The target is nicotinate ribosyltransferase.

Target sequence: MSDQVFIGHDYFNAWYVDGALKESAKPDYLNIETLMTVFPDADVYWMDDDMYDELLNGDDYPVDLRDVPLDRMRKIQ

Starting antibody Fv, numbered sequentially along each chain: VH: QVQLQQSGAELMKPGASVKISCKATGYIYDDEVFAWVKQRPGHGLEWIGEIDPDDGETNYNEKFKGKATFTADTSSNTAYMQLSSLTSEDSAVYYCARGPLYIYHLKYWGQGTTLTVSS VL: DIQMTQTTSSLSASLGDRVTISCRASQDVSIYLNWYQQKPDGTVKLLIYYSFLLKSGVPSRFSGSGSGTDYSLTISNLEQEDIATYFCQQSRSSPYTFGGGTKLEIK

Computed backbone of the complex, before any changes:
Amino acid sequence: MSDQVFIGHDYFNAWYVDGALKESAKPDYLNIETLMTVFPDADVYWMDDDMYDELLNGDDYPVDLRDVPLDRMRKIQ
Amino acid sequence: QVQLQQSGAELMKPGASVKISCKATGYIYDDEVFAWVKQRPGHGLEWIGEIDPDDGETNYNEKFKGKATFTADTSSNTAYMQLSSLTSEDSAVYYCARGPLYIYHLKYWGQGTTLTVSS
Amino acid sequence: DIQMTQTTSSLSASLGDRVTISCRASQDVSIYLNWYQQKPDGTVKLLIYYSFLLKSGVPSRFSGSGSGTDYSLTISNLEQEDIATYFCQQSRSSPYTFGGGTKLEIK
Repeated sequence: MSDQVFIGHDYFNAWYVDGALKESAKPDYLNIETLMTVFPDADVYWMDDDMYDELLNGDDYPVDLRDVPLDRMRKIQ
Repeated sequence: QVQLQQSGAELMKPGASVKISCKATGYIYDDEVFAWVKQRPGHGLEWIGEIDPDDGETNYNEKFKGKATFTADTSSNTAYMQLSSLTSEDSAVYYCARGPLYIYHLKYWGQGTTLTVSS
Repeated sequence: DIQMTQTTSSLSASLGDRVTISCRASQDVSIYLNWYQQKPDGTVKLLIYYSFLLKSGVPSRFSGSGSGTDYSLTISNLEQEDIATYFCQQSRSSPYTFGGGTKLEIK
């Protein structure tokens, strides 16, 4: 059973599998509602604009989930 | 923070046209739209439509096709709504708003522009 | 078009109360549901999107819930600044229609 974690934001989302970044994309390609339906047991976190700006600062999501400060994000599933 | 500043109140005659502006300032994200919303007393809020300022793509509520026309000037981060063939039914407060295209919600709102159409 | 109904047009409550404002869609909107607050001076702000996500800076006494066609906004521990009209909006299908609004007053 793969450990699925999704990070949602208004403009740029991430999908982690077993602690590694599998994909990052705009919400029209990587849609959080669809992912929550397909993976109802996955952890889903939501990132506000302040966190998005701070964490990414124009860059992609970290490759390693351990570099994502999940404890500062809203867990929505 | 993003701020939306709308042009001032307008007093117009039936049959005229008016153009309302909405200037966005502050930290602006890609993949956002400008939306326009009408509010008449007793009618609540009506979504008129939206424009993607990056490519000029528009999406109108069918109810307002032929009445409202959207344009945008990306260099000044300003959207415009023109209302044509004005009638008393067009008297309202008009809001512009801005938000994400793909996770649709209107994150920031202008102060509103009051339009009065009097015979 | 998806029609949004807020059957309660006006609601009175006391400071400190918990109030719930309802919104019903004419068809399934699959959590694509936003809530807005309009103050008496006309200022409009987003409170909640995706049915339950708070916009940054919105007090945690605001919460949203629902699915399918039935949605609600809850305000716990009502404060004077919460005097406003509350509008739902579906964002599932264009045109992105609003409910008729629920005016909240303090007794």

Every structure and binding outcome here is predicted by computation, and none is measured.

Trial 1 puts serine in place of heavy-chain Tyr29, glutamate in place of heavy-chain Tyr102 and glycine in place of light-chain Phe52. Tyr29, in CDR-H1, packs against the target's Tyr11, Asp49 and Tyr52 and hydrogen-bonds to its Asp53. Tyr102, in CDR-H3, rests on target Pro27 and Asp28, and Phe52, in CDR-L2, on target Ile76. The variant is predicted to bind less tightly than the starting design, which remains the running best. No reliable pose emerges. Losing three aromatic rings plausibly costs packing, and the glutamate would face a like charge.

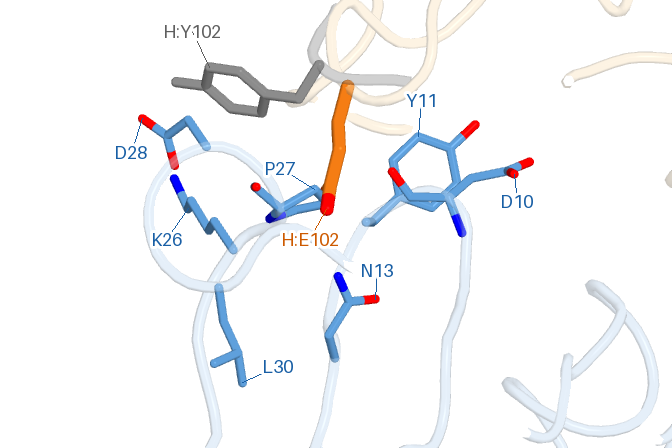
Glutamate in place of heavy-chain Tyr102, overlaid on the earlier pose near target Pro27 and Asp28, with the old side chain gray, the new one orange and target residues blue. In every panel, a dashed line is a polar contact in that particular model; the text goes by what most predictions agree on, which may be fewer bonds.

Trial 2 puts proline in place of heavy-chain Tyr27, which grazes target Asp53, along with threonine in place of heavy-chain Tyr29 and aspartate in place of heavy-chain Tyr102. Predicted affinity decreases. Again the pose is uncertain, though an acid beside target Asp28 is a reasonable suspect.

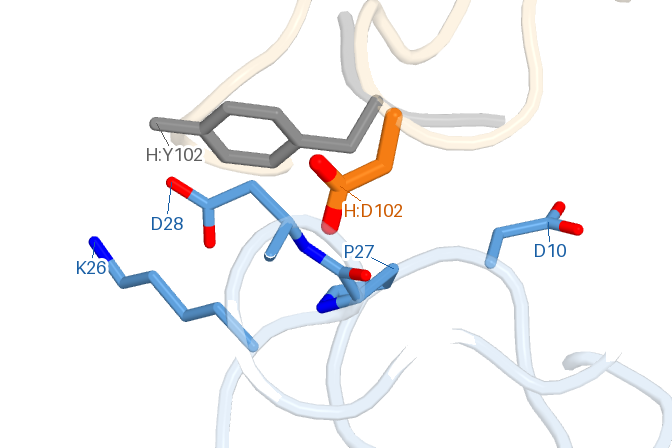
Aspartate in place of heavy-chain Tyr102, overlaid on the earlier pose near target Lys26, Pro27 and Asp28.

Trial 3 puts lysine in place of heavy-chain Leu101, which has no lasting target contact, and phenylalanine in place of heavy-chain Tyr102, over target Pro27 and Asp28. The model expects binding to rise, and both mutations are carried forward. Phe102 keeps the old contacts and adds target Lys26, while Lys101 finds no steady partner. The ring may sit better without its hydroxyl, or the added positive charge may suit this acidic target.

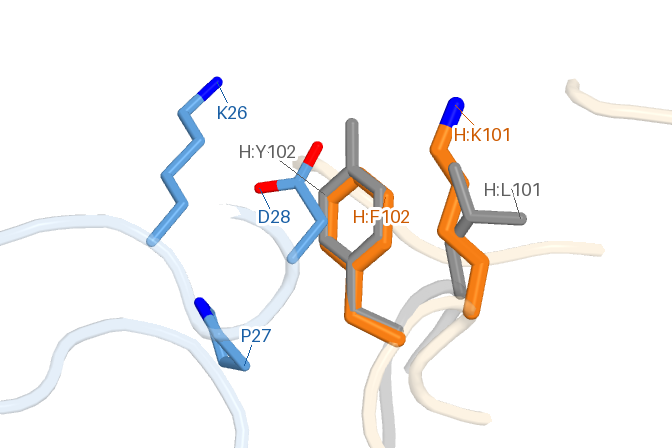
Phenylalanine in place of heavy-chain Tyr102 and lysine in place of heavy-chain Leu101, with target Lys26, Pro27 and Asp28.

Trial 4 puts isoleucine in place of heavy-chain Phe34, which makes no steady contact, and methionine in place of light-chain Phe52, on target Ile76. The pair is predicted to leave the binder about equally potent, so the running best stands. Ile34 also stays clear, and Met52 only brushes target Arg74 and Ile76. Close packing at light-chain 52 seems dispensable at this stage.

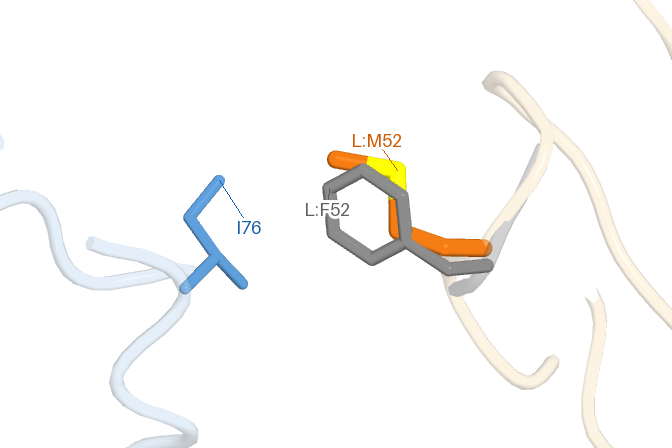
Methionine in place of light-chain Phe52, beside target Ile76.

Trial 5 puts phenylalanine in place of heavy-chain Tyr29, serine in place of heavy-chain Asp31 and asparagine in place of light-chain Ile31. Tyr29 has its contacts around target Tyr11, Asp31 forms a salt bridge with target Lys26, and Ile31 grazes target Glu33. The modelled complex is far tighter than the running best, and all three mutations are kept.

The new side chains touch little: Phe29 and Asn31 have no steady partners, and Ser31 skims target Lys26 and Pro27. The pose shifts, however. Heavy-chain Asp30 takes over the bridge to Lys26, heavy-chain Lys101 pairs with target Asp28, and heavy-chain Phe102 reaches target Asn31. Meanwhile heavy-chain Ile103 leaves target Asp10 and Pro27, and light-chain Ser30 loses a hydrogen bond to Glu33. The gain probably comes from this reseating, which cannot be assigned to any one mutation.

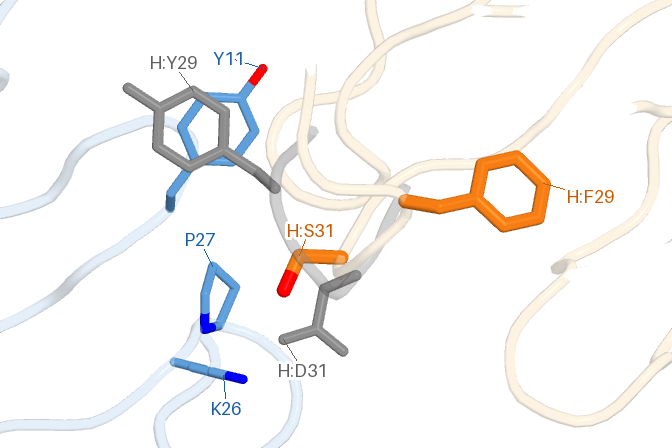
Phenylalanine in place of heavy-chain Tyr29 and serine in place of heavy-chain Asp31, with the old binder overlaid on the new pose near target Tyr11, Lys26 and Pro27.

Trial 6 puts tyrosine in place of heavy-chain Lys101, proline in place of light-chain Tyr32 and isoleucine in place of light-chain Phe52. The old residues respectively bridge to target Asp28, pack on Glu33, and lie against Arg74 and Ile76. Computed affinity drops sharply. Tyr101 and Pro32 make no steady contacts, while Ile52 packs on Arg74 and forms a backbone hydrogen bond with it. That bond apparently cannot repay the lost salt bridge and packing.

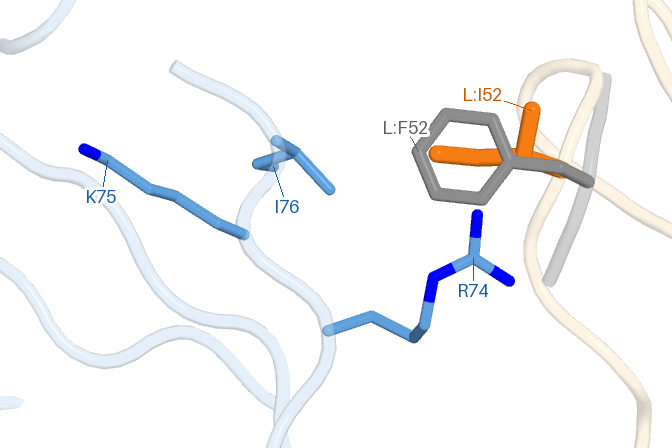
Isoleucine in place of light-chain Phe52, with target Arg74, Lys75 and Ile76.

Trial 7 puts tryptophan in place of heavy-chain Phe102, aspartate in place of heavy-chain Tyr108 and lysine in place of light-chain Phe52. Phe102 touches target Pro27, Asn31 and Glu33, Tyr108 has no steady partner, and Phe52 contacts target Arg74 and Ile76. The model expects binding to fall steeply and finds no dependable pose. Tryptophan may be too bulky, or the lysine may be repelled by Arg74.

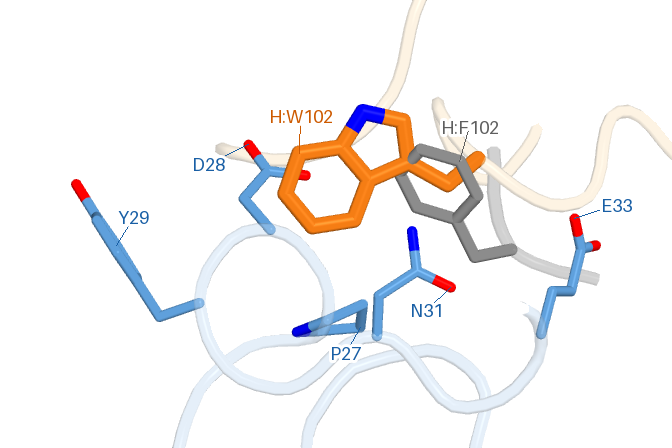
Tryptophan in place of heavy-chain Phe102, overlaid on the earlier pose near target Pro27, Asn31 and Glu33.

Trial 8 changes the heavy chain, with methionine in place of Phe102, aspartate in place of Ile103 and tryptophan in place of Tyr108. Of these, Phe102 lies by target Pro27 and Ile103 packs on target Trp46. The mutations are predicted to make the binder much less potent. Met102 rests on target Pro27 and Asp28, Asp103 hardly reaches Ile32 and Trp46, and Trp108 has no steady contact. Light-chain Arg92 gains a salt bridge to target Glu33, but heavy-chain Lys101 loses its own. A carboxylate is probably a poor partner for the greasy patch around Trp46.

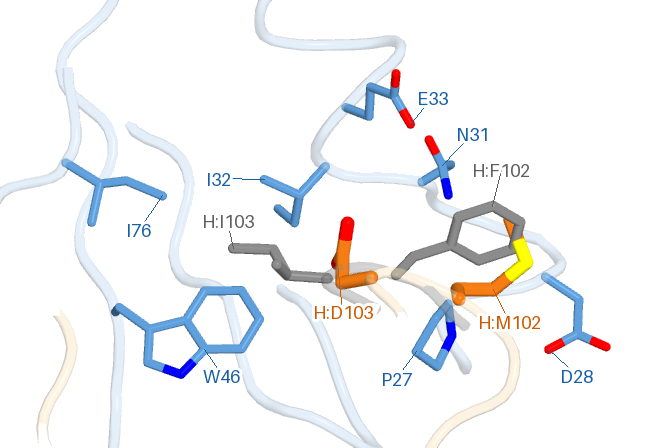
Methionine in place of heavy-chain Phe102 and aspartate in place of heavy-chain Ile103, with target Pro27, Asp28, Ile32 and Trp46.

Trial 9 puts methionine in place of heavy-chain Phe29, phenylalanine in place of light-chain Tyr49 and tryptophan in place of light-chain Tyr50. Phe29 lacks a steady contact, the framework residue Tyr49 packs on and hydrogen-bonds to target Trp46, and Tyr50 touches target Ile76. The predicted complex is tighter than the running best, and this variant replaces it.

Met29 packs on target Tyr11, Phe49 stays against Trp46 without the hydrogen bond, and Trp50 spans Met36 and Ile76. Light-chain Tyr32 gains a hydrogen bond to target Glu33, and light-chain Ser56 trades one to the backbone of Asp49 for one to Asp50. Broader hydrophobic coverage is a likely contributor, though the three mutations are not separated.

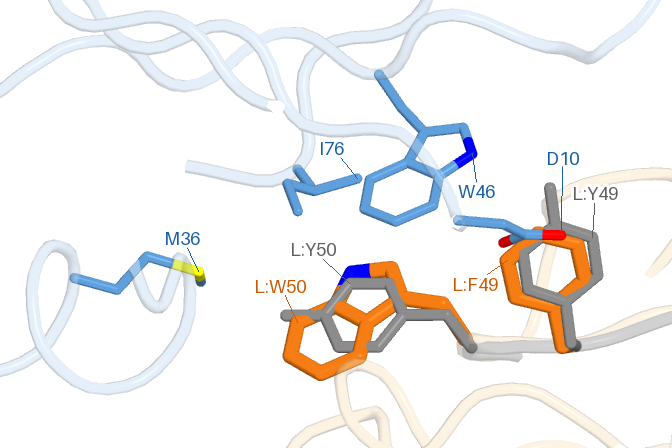
Tryptophan in place of light-chain Tyr50 and phenylalanine in place of light-chain Tyr49, with target Met36, Trp46 and Ile76.

Trial 10 puts methionine in place of heavy-chain Phe102, leucine in place of heavy-chain Ile103 and tryptophan in place of light-chain Phe52. The old residues touch, in turn, target Pro27 and Asn31, Trp46, and Arg74 and Ile76. Predicted affinity decreases greatly. Yet all three positions keep their partners and add more: Met102 reaches target Asn13, Ile32, Glu33 and Trp46, Leu103 packs on Glu33 and forms a backbone hydrogen bond with it, and Trp52 reaches Lys75. The contacts do not explain the loss.

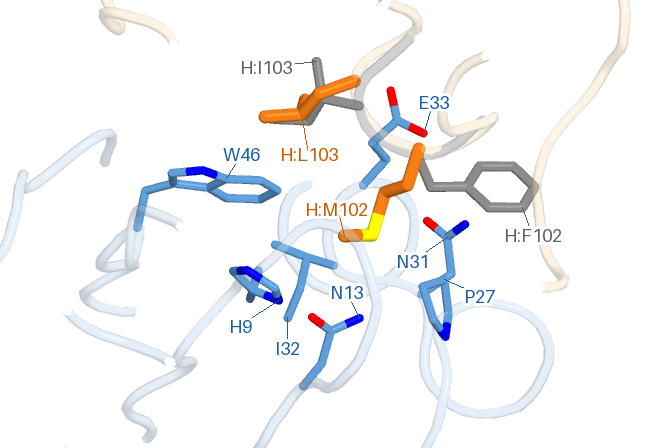
Methionine in place of heavy-chain Phe102 and leucine in place of heavy-chain Ile103, with target Pro27, Asn31, Glu33 and Trp46.

Trial 11 puts leucine in place of heavy-chain Ile103, on target Trp46, and arginine in place of light-chain Ser56, which hydrogen-bonds to target Asp50. The model expects binding to fall. Leu103 repeats its contacts from trial 10. Arg56 packs on target Asp49 and Asp50, hydrogen-bonds to the Asp49 backbone and forms salt bridges with Asp50 and Asp53. However, heavy-chain Pro100 and Lys107 both lose hold of target Tyr11, which may outweigh the new charge pairs.

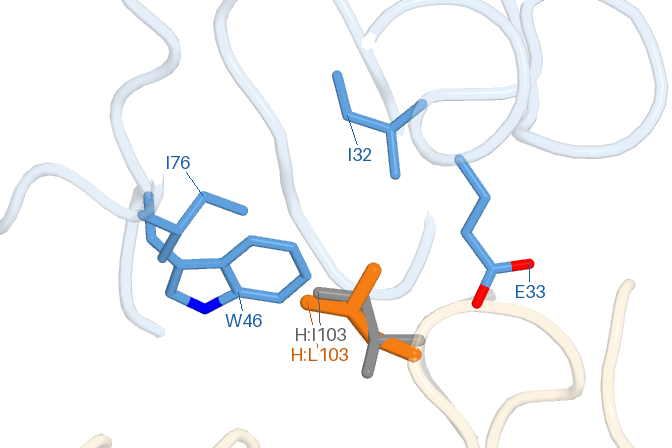
Leucine in place of heavy-chain Ile103, with target Ile32, Glu33 and Trp46.

Trial 12 puts serine in place of heavy-chain Asp30, the partner of target Lys26, with valine in place of heavy-chain Ile103 and isoleucine in place of light-chain Ser56. The variant is computed to be far less potent. Val103 still packs on target Trp46, but Ser30 only grazes Tyr11 and Lys26, Ile56 lies against Asp48, Asp49 and Asp50, and heavy-chain Pro100 leaves Tyr11. Losing a salt bridge and setting a hydrocarbon among acids could both hurt.

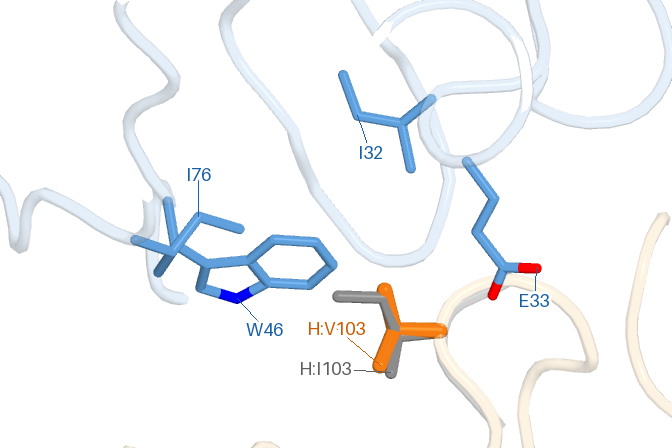
Valine in place of heavy-chain Ile103, with target Ile32, Glu33 and Trp46.

Trial 13 puts glutamate in place of heavy-chain Pro100, phenylalanine in place of heavy-chain Tyr108 and aspartate in place of light-chain Ser56. Pro100 packs on target Asp10 and Tyr11, Tyr108 skims Tyr11, and Ser56 bonds to Asp50. The modelled complex is much weaker than the running best. Glu100 sits against target Asp10, and Asp56, despite hydrogen bonds to the target backbone, is close to Asp48, Asp49 and Asp50. Phe108 has no steady contact. Heavy-chain Ile103 gains target Ile32, but heavy-chain Glu32 and Lys107 release Tyr11. Charge repulsion is the natural inference.

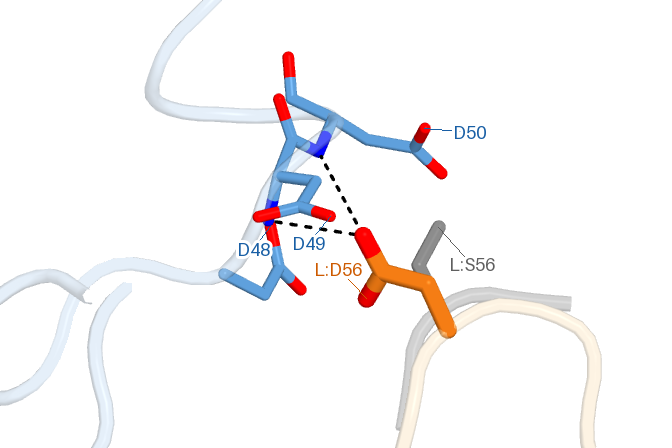
Aspartate in place of light-chain Ser56, with target Asp48, Asp49 and Asp50.

Trial 14 changes the heavy chain, with alanine in place of Pro100, methionine in place of Phe102 and valine in place of Tyr108, whose contacts center on target Tyr11 and Pro27. Predicted affinity decreases markedly. Ala100 only brushes target Asp10, Val108 has no steady partner, and Met102 spreads as in trial 10. Heavy-chain Glu32 nears the like charge of Asp10, and heavy-chain Lys107 loses its bridge to target Asp49. Hydrogen bonds from heavy-chain Ser31 to target Asp28 and light-chain Ser56 to target Asp50 also go. Proline and phenylalanine may help hold CDR-H3 in a shape that supports these contacts.

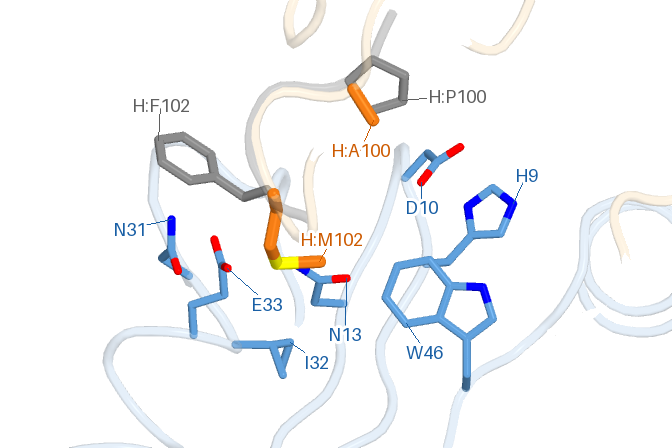
Methionine in place of heavy-chain Phe102 and alanine in place of heavy-chain Pro100, with target Asp10, Asn13, Asn31 and Trp46.

Trial 15 puts tyrosine in place of heavy-chain Glu32 and methionine in place of heavy-chain Lys107. Both old residues hydrogen-bond to target Tyr11, Glu32 also packs on it, and Lys107 bridges to Asp10 and Asp49. The model expects a large fall in binding, with no trustworthy pose. Methionine has roughly lysine's length but no charge, so the polar network around Tyr11 probably matters.

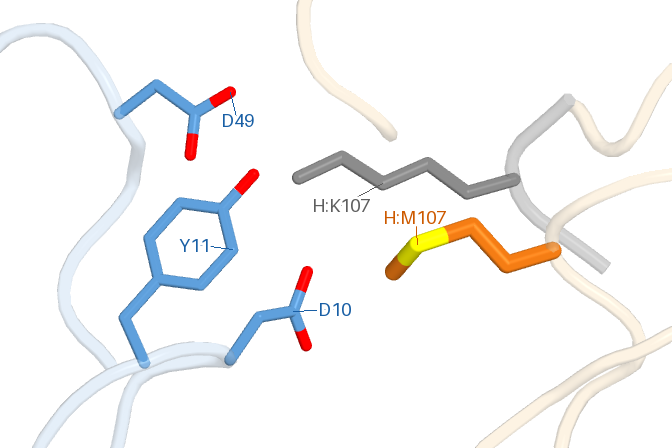
Methionine in place of heavy-chain Lys107, with target Asp10, Tyr11 and Asp49.

Trial 16 puts valine in place of heavy-chain Met29 and histidine in place of heavy-chain Pro100. Both old residues pack on target Tyr11, and Pro100 also touches Asp10. The pair is predicted to render the binder far less potent, and the pose is unresolved. Valine may be too short, or histidine may not fit where proline does.

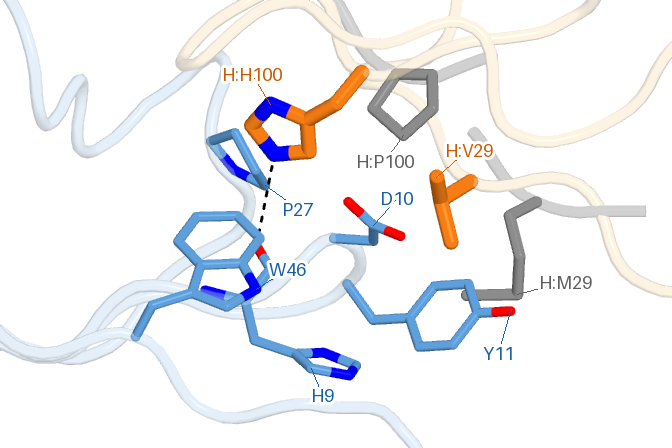
Histidine in place of heavy-chain Pro100 and valine in place of heavy-chain Met29, with target Asp10 and Tyr11.

The best design overall comes from trial 9 and includes the mutations of trials 3 and 5. It is predicted to bind far better than the start, with a confidently modelled interface.

Final sequence: VH: QVQLQQSGAELMKPGASVKISCKATGYIMDSEVFAWVKQRPGHGLEWIGEIDPDDGETNYNEKFKGKATFTADTSSNTAYMQLSSLTSEDSAVYYCARGPKFIYHLKYWGQGTTLTVSS VL: DIQMTQTTSSLSASLGDRVTISCRASQDVSNYLNWYQQKPDGTVKLLIFWSFLLKSGVPSRFSGSGSGTDYSLTISNLEQEDIATYFCQQSRSSPYTFGGGTKLEIK

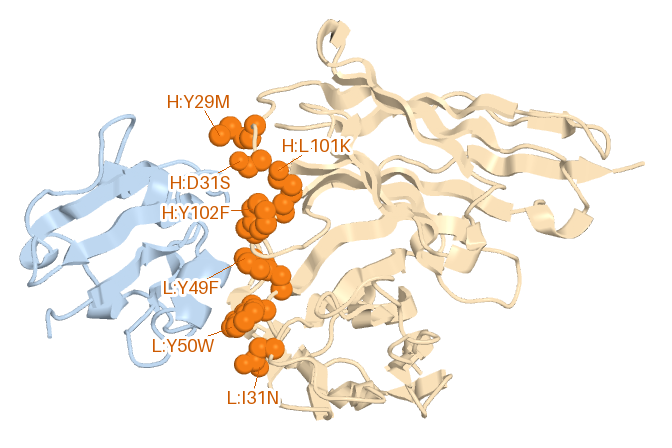
The whole final complex, with the target pale blue, the binder pale orange and side chains that differ from the start as orange spheres.

The predictions favor a binder that pairs with the target's charges and covers its hydrophobic side chains, although every trial changes several residues, so single-position preferences remain inferences. In the heavy chain, they favor Lys107 between target Asp10 and Asp49, Lys101 at Asp28 and Asp30 at Lys26. Target Tyr11 is best served by hydrogen bonds from heavy-chain Glu32 and Lys107 and packing from Met29 and Pro100. CDR-H3 also does best with phenylalanine at 102, over target Pro27 and Asn31, and isoleucine at 103, on Trp46.

In the light chain, the favored surface sets Phe49, Trp50, Phe52 and Leu53 across target Trp46, Met36, Arg74 and Ile76, with Tyr32 at Glu33 and a small polar Ser56 at Asp50. The predictions argue against acids near target Asp10, Asp28, Trp46 or the run from Asp48 to Asp50, against short side chains at heavy-chain 29, and against adding contacts at the expense of the grip on Tyr11.